The target is the TrpR-related protein YerC/YecD from Enterococcus, possibly a single domain of it.

Target sequence: MKIDKIQDGHGDEFFRSLLALETLEDCYNYFDDLMTLKELDSMIQRFEVAKLLVLNKTYSDISEATGSSTTTISRVKRILDEGNGGLLEMVHRIDEQDDRELHR

Starting nanobody, numbered sequentially rather than by an antibody scheme: QVQLQESGGGLVQPGGSLRLSCAASGFTLRNNNNYWVRQAPEKGLEWVSTISGGDGSTYYKESVKGRFTVSRDNAKNTLYLQMNSLKPEDAAQYYCATAVDTSYYHMRLYRGQGTQVTVSS

A model of the two together, with the target as the first chain:
């Protein structure tokens, strides 16, 4: 994994902080403090692109819906198709959570 | 009505093979991306394999590459997973899943009830 290059457990401490978030409000407060708005928008955009790629939408449709460049869309597609499954699995898991909450 | 029904699971020894099937009704598999996912007890849903809508490109989680083969029979609207050289760590409930746009890019992941794969000596 590319992330294996993070040393000394600092990565582990950071990722444990993500696992300590309990509410959506916690997430907004934490990332608002941690990141610039531009950085956060970029992450959100990549996640939205991933969802639309999972739905098998065309690059043109995705670009119109998200404002993403074809370069960004192509990079996300490669991650979904050839990556470690982490992004794809999260897209699947989040949809299951939303389905349960919305259709209870 | 969208329905997916998995079958073909069972008990197999390490090194054995199984072929899972997933019959779909109420929608056309070819128009959507289709996935095999699995879940072991007390674990999250794990991606196993993808077959893309349209062109049928296939992708695999690294741990199953070379052992598993996903395929789709468009005439039967059925998804398959051929599993060879099975290992104990492959034991799980296996689901086929299809992501469908239900309302202007609102994704819903449909999956069946699953079929159990048990690998033991």
């Amino acid at each position: 994994m590319k992330i294996d290059k993070i040393q000394d457990g600092h990565g582990d401490e950071f990722f444990r902080s993500l696992l300590a978030l309990e509410t959506l409000e916690d997430c907004y407060n934490y990332f608002d403090d941690l990141m610039t708005l531009k950085e956060l928008d970029s992450m959100i955009q990549r996640f939205e692109v991933a969802k639309l790629l999972v739905l098998n939408k065309t690059y043109s449709d995705i670009s119109e819906a998200t404002g993403s460049s074809t370069t960004t869309i192509s990079r996300v597609k490669r991650i979904l198709d050839e990556g470690n499954g982490g992004l794809l699995e999260m897209v699947h898991r989040i949809d299951e959570q939303d389905d349960r909450e919305l259709h209870r | 009505q969208v329905q997916l029904q998995e079958s073909g699971g069972g008990l197999v020894q390490p090194g054995g093979s199984l072929r899972l099937s997933c019959a779909a009704s109420g929608f056309t598999l070819r128009n959507n991306n289709n996935y095999w996912v699995r879940q072991a007890p007390e674990k999250g849903l794990e991606w196993v394999s993808t077959i893309s809508g349209g062109d049928g490109s296939t992708y695999y989680k690294e741990s199953v590459k070379g052992r598993f083969t996903v395929s789709r029979d468009n005439a039967k609207n059925t998804l398959y997973l051929q599993m060879n050289s099975l290992k104990p760590e492959d034991a799980a409930q296996y689901y086929c899943a299809t992501a469908v746009d239900t309302s202007y890019y609102h994704m819903r992941l449909y999956r069946g009830q699953g079929t159990q794969v048990t690998v033991s000596s």

Every structure and outcome here is a computational prediction, with no laboratory measurement behind it.

## Design 1: N33H

Q: What happens when N33H puts a histidine into the binder's CDR1?

A: The mutation is computed to be unfavorable, so the starting nanobody remains the parent, the best design so far. Its Asn33 hydrogen-bonds to the backbone of target Leu53 and Val54 and rests against Asn56. The variant cannot be placed reliably, perhaps because the larger ring fits poorly so near the target's backbone.

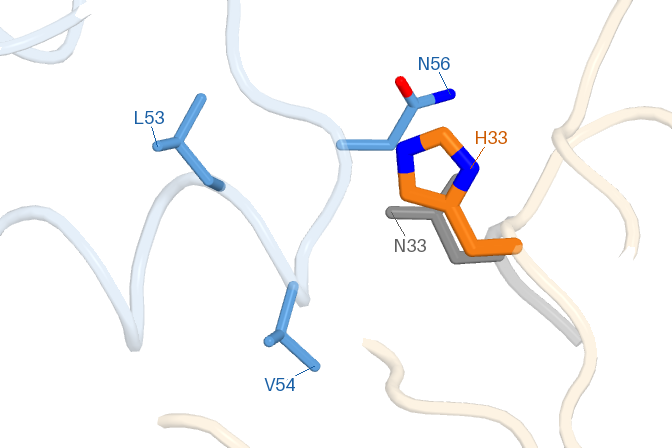
N33H is shown with the old side chain in gray, the new one in orange, and target Leu53, Val54 and Asn56 in blue. Each close-up shows one of several predicted models, with close polar atoms joined by dashes; only those that persist from model to model count as bonds in the text.

## Design 2: Y105W and M107K

Q: How does the binder fare with Y105W and M107K together in CDR3?

A: This pair is computed to be strongly unfavorable and is dropped. In the parent, Tyr105 lies against target Leu52, Lys57 and Ala65, while binder Met107 meets target Val54, Leu55, Val91 and Asp95. No dependable binding arrangement emerges for the variant. A charge among those hydrophobic side chains could be costly, but so could tryptophan's bulk.

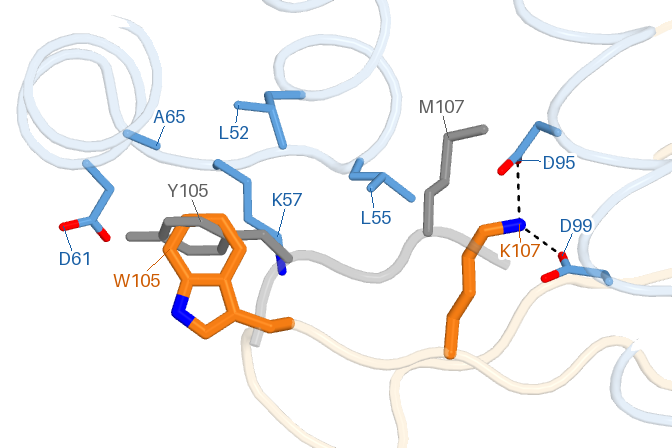
Y105W and M107K appear with target residues including Leu52, Leu55, Lys57, Ala65 and Asp95.

## Design 3: N31D

Q: Does adding a negative charge to CDR1 with N31D matter?

A: The computed effect is neutral, and the parent stays. Binder Asn31 only grazes target Asn56, while Asp31 makes a backbone hydrogen bond to it. That bond needs no particular side chain and brings no evident benefit.

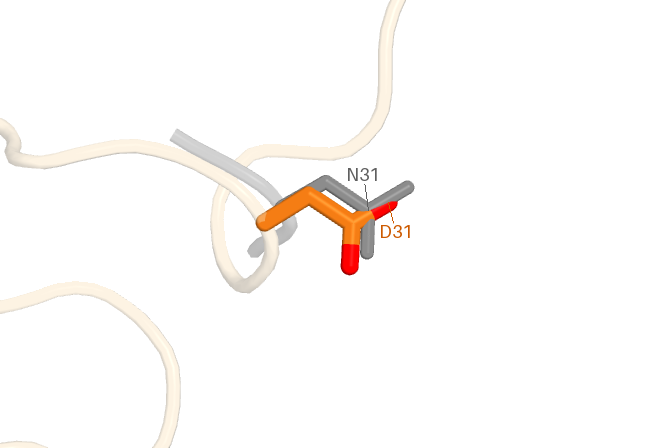
N31D is shown with no target residue near enough to draw.

## Design 4: N33L and G53Q

Q: What comes of combining N33L in CDR1 with G53Q in CDR2?

A: The combination is computed to be very unfavorable. Leucine cannot reproduce the side-chain hydrogen bonds from binder Asn33 to the target's backbone, and glutamine adds bulk where binder Gly53 just brushes target Asn56. Either could be responsible, as the variant has no trustworthy placement to inspect.

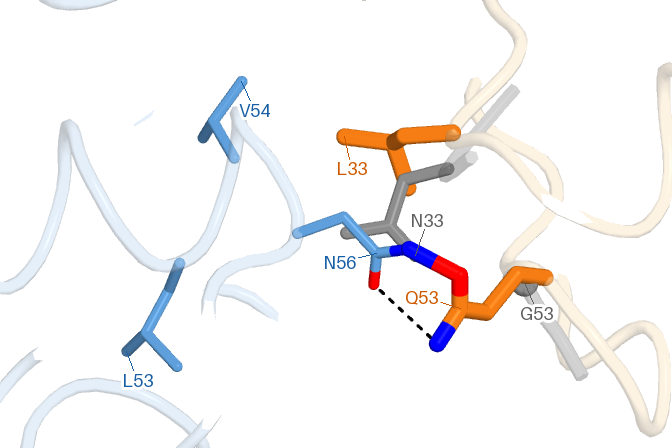
N33L and G53Q are drawn with target Leu53, Val54 and Asn56.

## Design 5: L109I

Q: What is the effect of L109I, which moves a side-chain branch in CDR3?

A: It is computed to be favorable, and this design becomes the parent. Like leucine, Ile109 touches target His92 and Asp95 and hydrogen-bonds to Asp95 through its own backbone, but it also reaches target Val91. Nearby, binder Met107 trades contact with target Asp95 for Lys51. Branching closer to the backbone may fit this helical surface better.

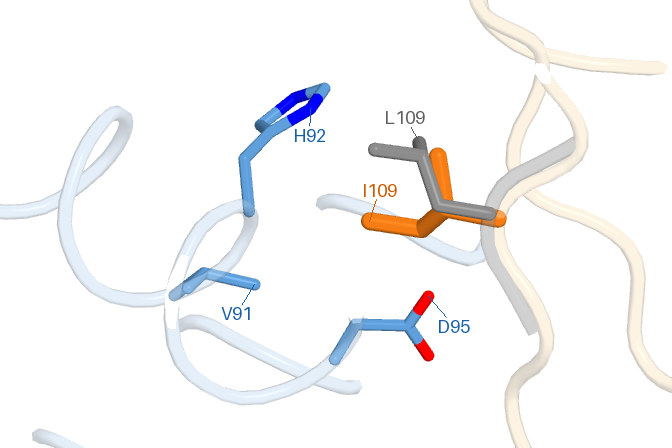
L109I is shown beside target Val91, His92 and Asp95.

## Design 6: Y59K

Q: How does Y59K, exchanging an aromatic ring in CDR2 for a positive charge, turn out?

A: The exchange is computed to be unfavorable, so tyrosine stays. Binder Tyr59 leans on target Asp81 and Glu82. Lysine forms a salt bridge with Asp81, but loses Glu82 and comes close to target Lys77. Repulsion and lost packing plausibly outweigh the new ion pair.

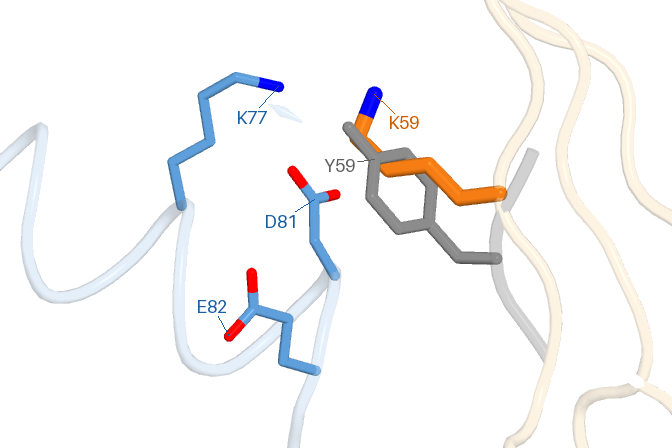
Y59K appears with target Lys77, Asp81 and Glu82.

## Design 7: Y35S and D101R

Q: What if Y35S in CDR1 is paired with D101R in CDR3?

A: Together they are computed to be highly unfavorable. The parent's Tyr35 covers target Val54, Leu88 and His92, and its Asp101 touches target Leu55 and forms a salt bridge with Lys57. Serine removes the ring, while arginine would face a like charge. Both are plausible costs, though the variant's position on the target is uncertain.

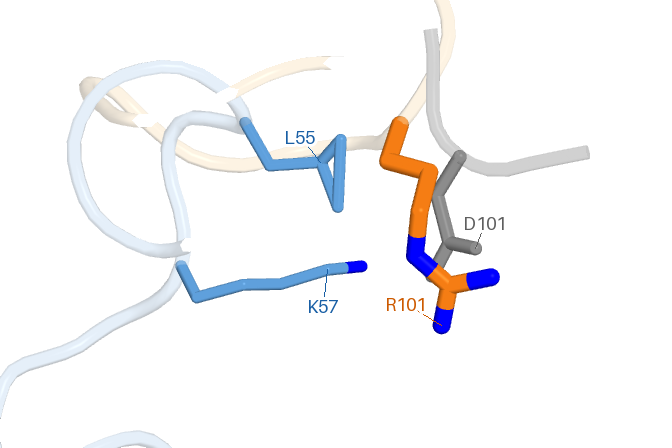
D101R is overlaid on the parent's pose, with target Leu55 and Lys57.

## Design 8: G53A and A99P

Q: How do G53A in CDR2 and A99P in CDR3 compare with the parent?

A: The pair is computed to be favorable, and both join L109I in the new parent. Binder Ala53 settles against target Asn56, which glycine hardly reached, and binder Pro99 keeps alanine's contact with target Val54. Elsewhere, binder Val37 gains contact with target His92, and binder Asn33 stops resting on target Asn56. Both mutations restrict backbone motion and may steady the loops, but neither can be credited alone.

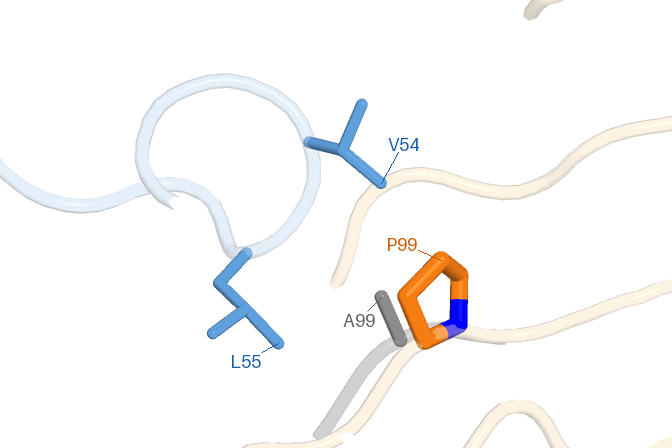
A99P is shown with target Val54 and Leu55.

## Design 9: N33H and P99Y

Q: What results from N33H in CDR1 when P99Y in CDR3 accompanies it?

A: The result is computed to be unfavorable, and neither is kept. Binder His33 retains the hydrogen bond to target Leu53's backbone, loses the one to Val54 and adds one to Asn56. Binder Tyr99 extends past target Val54 to Leu88 and His92, hydrogen-bonding to the latter, while binder Tyr35 and Val37 lose their hold on that histidine. The new contacts seem to displace more useful ones.

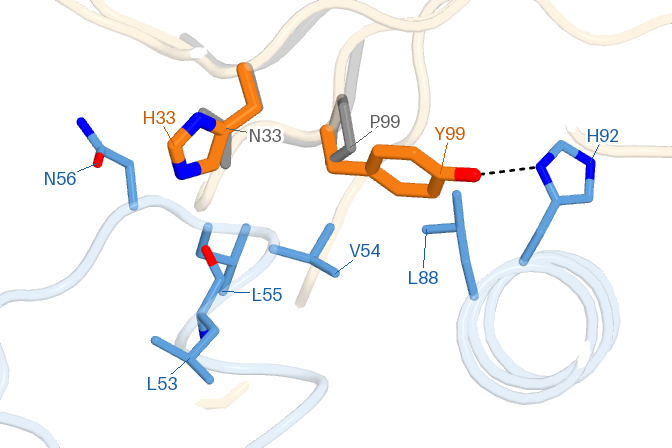
N33H and P99Y appear with target residues including Leu53, Val54, Asn56, Leu88 and His92.

## Design 10: I109L

Q: What does I109L, returning leucine to CDR3, do in the current parent?

A: The reversal is computed to be strongly unfavorable. Leucine keeps isoleucine's contacts with target His92 and Asp95 and even adds Val54 and Leu55. Other contacts shift, however: despite some gains, binder Asn33 loses its hydrogen bond to target Val54, binder Pro99 moves from target Val54 to Leu55, and binder Asp101 leaves Leu55. This rearrangement may be the cost, and the outcome agrees with design 5 in favoring isoleucine.

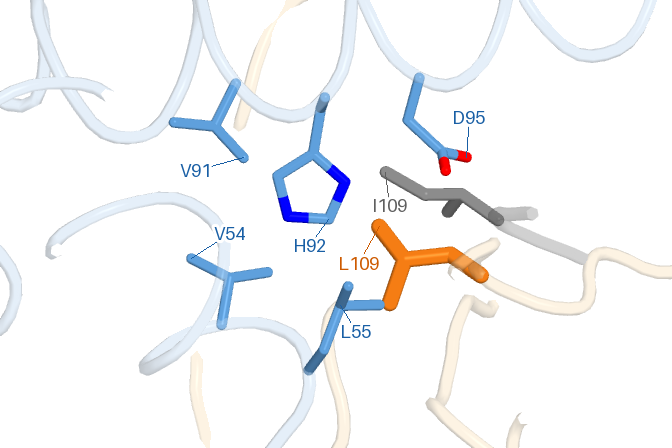
I109L is drawn with target Val54, Leu55, Val91, His92 and Asp95.

## Design 11: H106S

Q: How does the binder respond to a smaller CDR3 side chain with H106S?

A: Essentially no change is computed, and the parent is retained. Binder His106 only skims target Asp98, and serine makes no consistent contact, suggesting that this position contributes little to the interface.

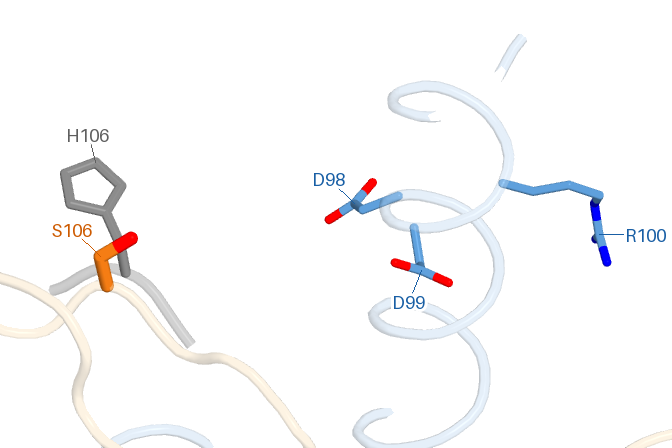
H106S is shown with target Asp98, Asp99 and Arg100.

## Design 12: M107Y

Q: What happens when M107Y places an aromatic ring in CDR3?

A: A large unfavorable effect is computed. The parent's Met107 nestles among target Lys51, Leu55 and Val91, whereas the variant finds no convincing fit. A flexible methionine can probably follow this surface in a way that a broad, rigid ring cannot.

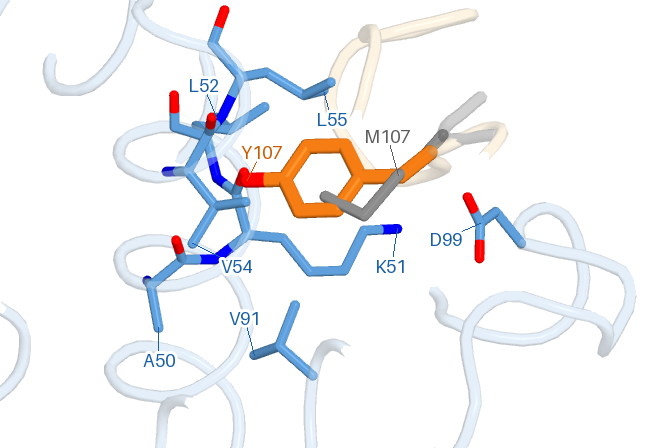
M107Y is superimposed on the parent's pose, with target residues including Lys51, Val54, Leu55 and Val91.

## Design 13: Y35V

Q: How does Y35V, a compact hydrophobic substitution in CDR1, perform?

A: Valine is computed to be very unfavorable. It still touches target His92 but loses tyrosine's contacts with Val54 and Leu88. New hydrogen bonds from binder Lys61 and Arg111 to the target's backbone do not compensate. The position appears to need reach as well as hydrophobic character.

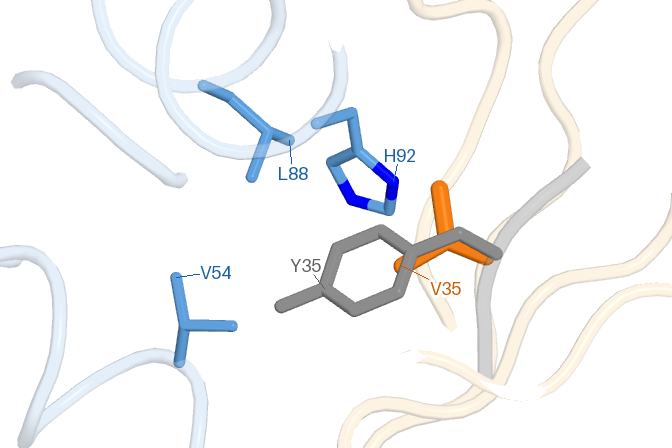
Y35V appears with target Val54, Leu88 and His92.

## Design 14: Y35K and Y105N

Q: What follows from making Y35K in CDR1 together with Y105N in CDR3?

A: This design is computed to be highly unfavorable. It gives up the ring lying on target Val54, Leu88 and His92, along with the ring on Leu52 and Ala65, and no reliable complex is predicted. Polar replacements probably suit these largely hydrophobic patches poorly, though their separate effects are unknown.

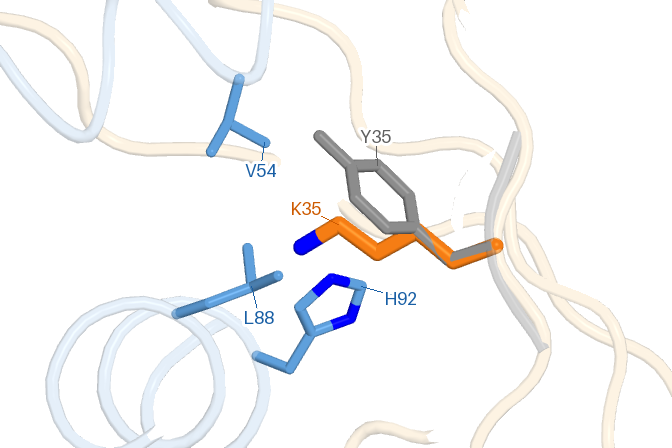
Y35K is laid onto the parent's pose beside target Val54, Leu88 and His92.

## Design 15: N33F and M107W

Q: What about introducing aromatic side chains with N33F in CDR1 and M107W in CDR3?

A: These mutations are computed to be strongly unfavorable, leaving the parent unchanged. Phenylalanine lacks the amide with which binder Asn33 bonds to the target's backbone, and tryptophan may crowd methionine's site at target Lys51, Leu55 and Val91. The variant's placement is too uncertain to confirm either explanation.

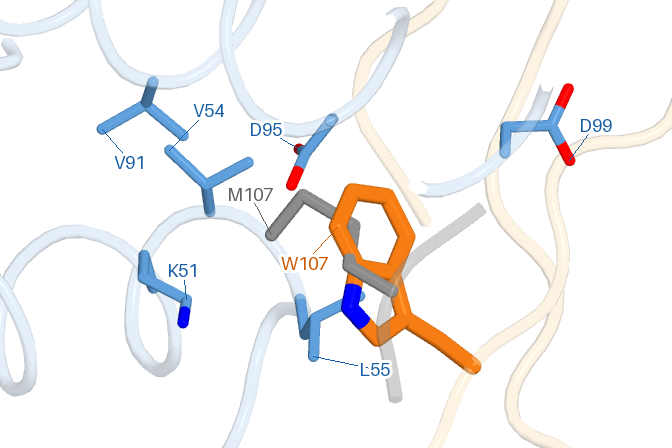
M107W is shown with target residues including Lys51, Val54, Leu55 and Val91.

## Design 16: V100L

Q: What does lengthening a CDR3 side chain with V100L do?

A: The mutation is computed to be favorable and is kept. Valine and leucine alike make only glancing contact with target Leu55, while binder Asn31 gains a backbone hydrogen bond to target Asn56. A similar bond brings no benefit in design 3, so the contacts do not clearly explain this result.

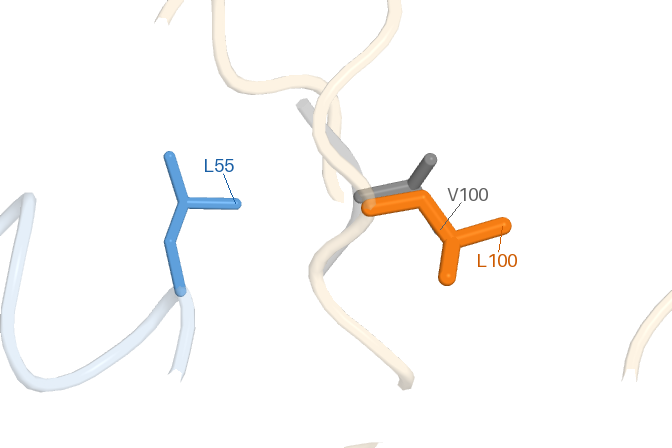
V100L is drawn beside target Leu55.

## What the predictions favor

Design 16 is the overall best, carrying G53A, A99P, V100L and L109I. It is computed to be far more favorable than the starting nanobody, with moderate confidence in its predicted interface.

Final sequence: QVQLQESGGGLVQPGGSLRLSCAASGFTLRNNNNYWVRQAPEKGLEWVSTISAGDGSTYYKESVKGRFTVSRDNAKNTLYLQMNSLKPEDAAQYYCATPLDTSYYHMRIYRGQGTQVTVSS

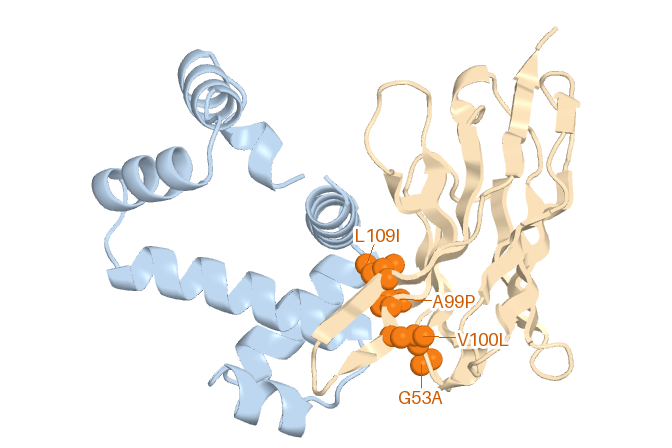
The whole final complex shows the target in pale blue, the binder in pale orange, and side chains that differ from the start as orange spheres.

The predictions favor a binder that covers the helical surface around target Val54, Leu55, Leu88, Val91 and His92 with closely fitting side chains. On the binder, that means tyrosine's reach at position 35, a flexible methionine at 107, and isoleucine rather than leucine at 109. A small amide at 33 supplies hydrogen bonds to the target's backbone. Binder Ala53 and Pro99 are favored as a pair, and Leu100 is favored for reasons that remain unclear.

Around this core, binder Tyr59 is preferred to lysine against target Asp81 and Glu82. Binder Asp101 pairs with target Lys57, and binder Tyr105 covers target Leu52 and Ala65, although neither is mutated alone. The framework adds modelled contacts that no mutation tests: its Leu45 and Trp47 lie along the target helix bearing Glu89, and its Lys61 forms a salt bridge with that glutamate.

For predicted binding, the changes to avoid are enlarging binder residue 33, shrinking 35, putting a ring at 107, and adding a charge near a like charge on the target. A new contact is best judged together with whatever it displaces.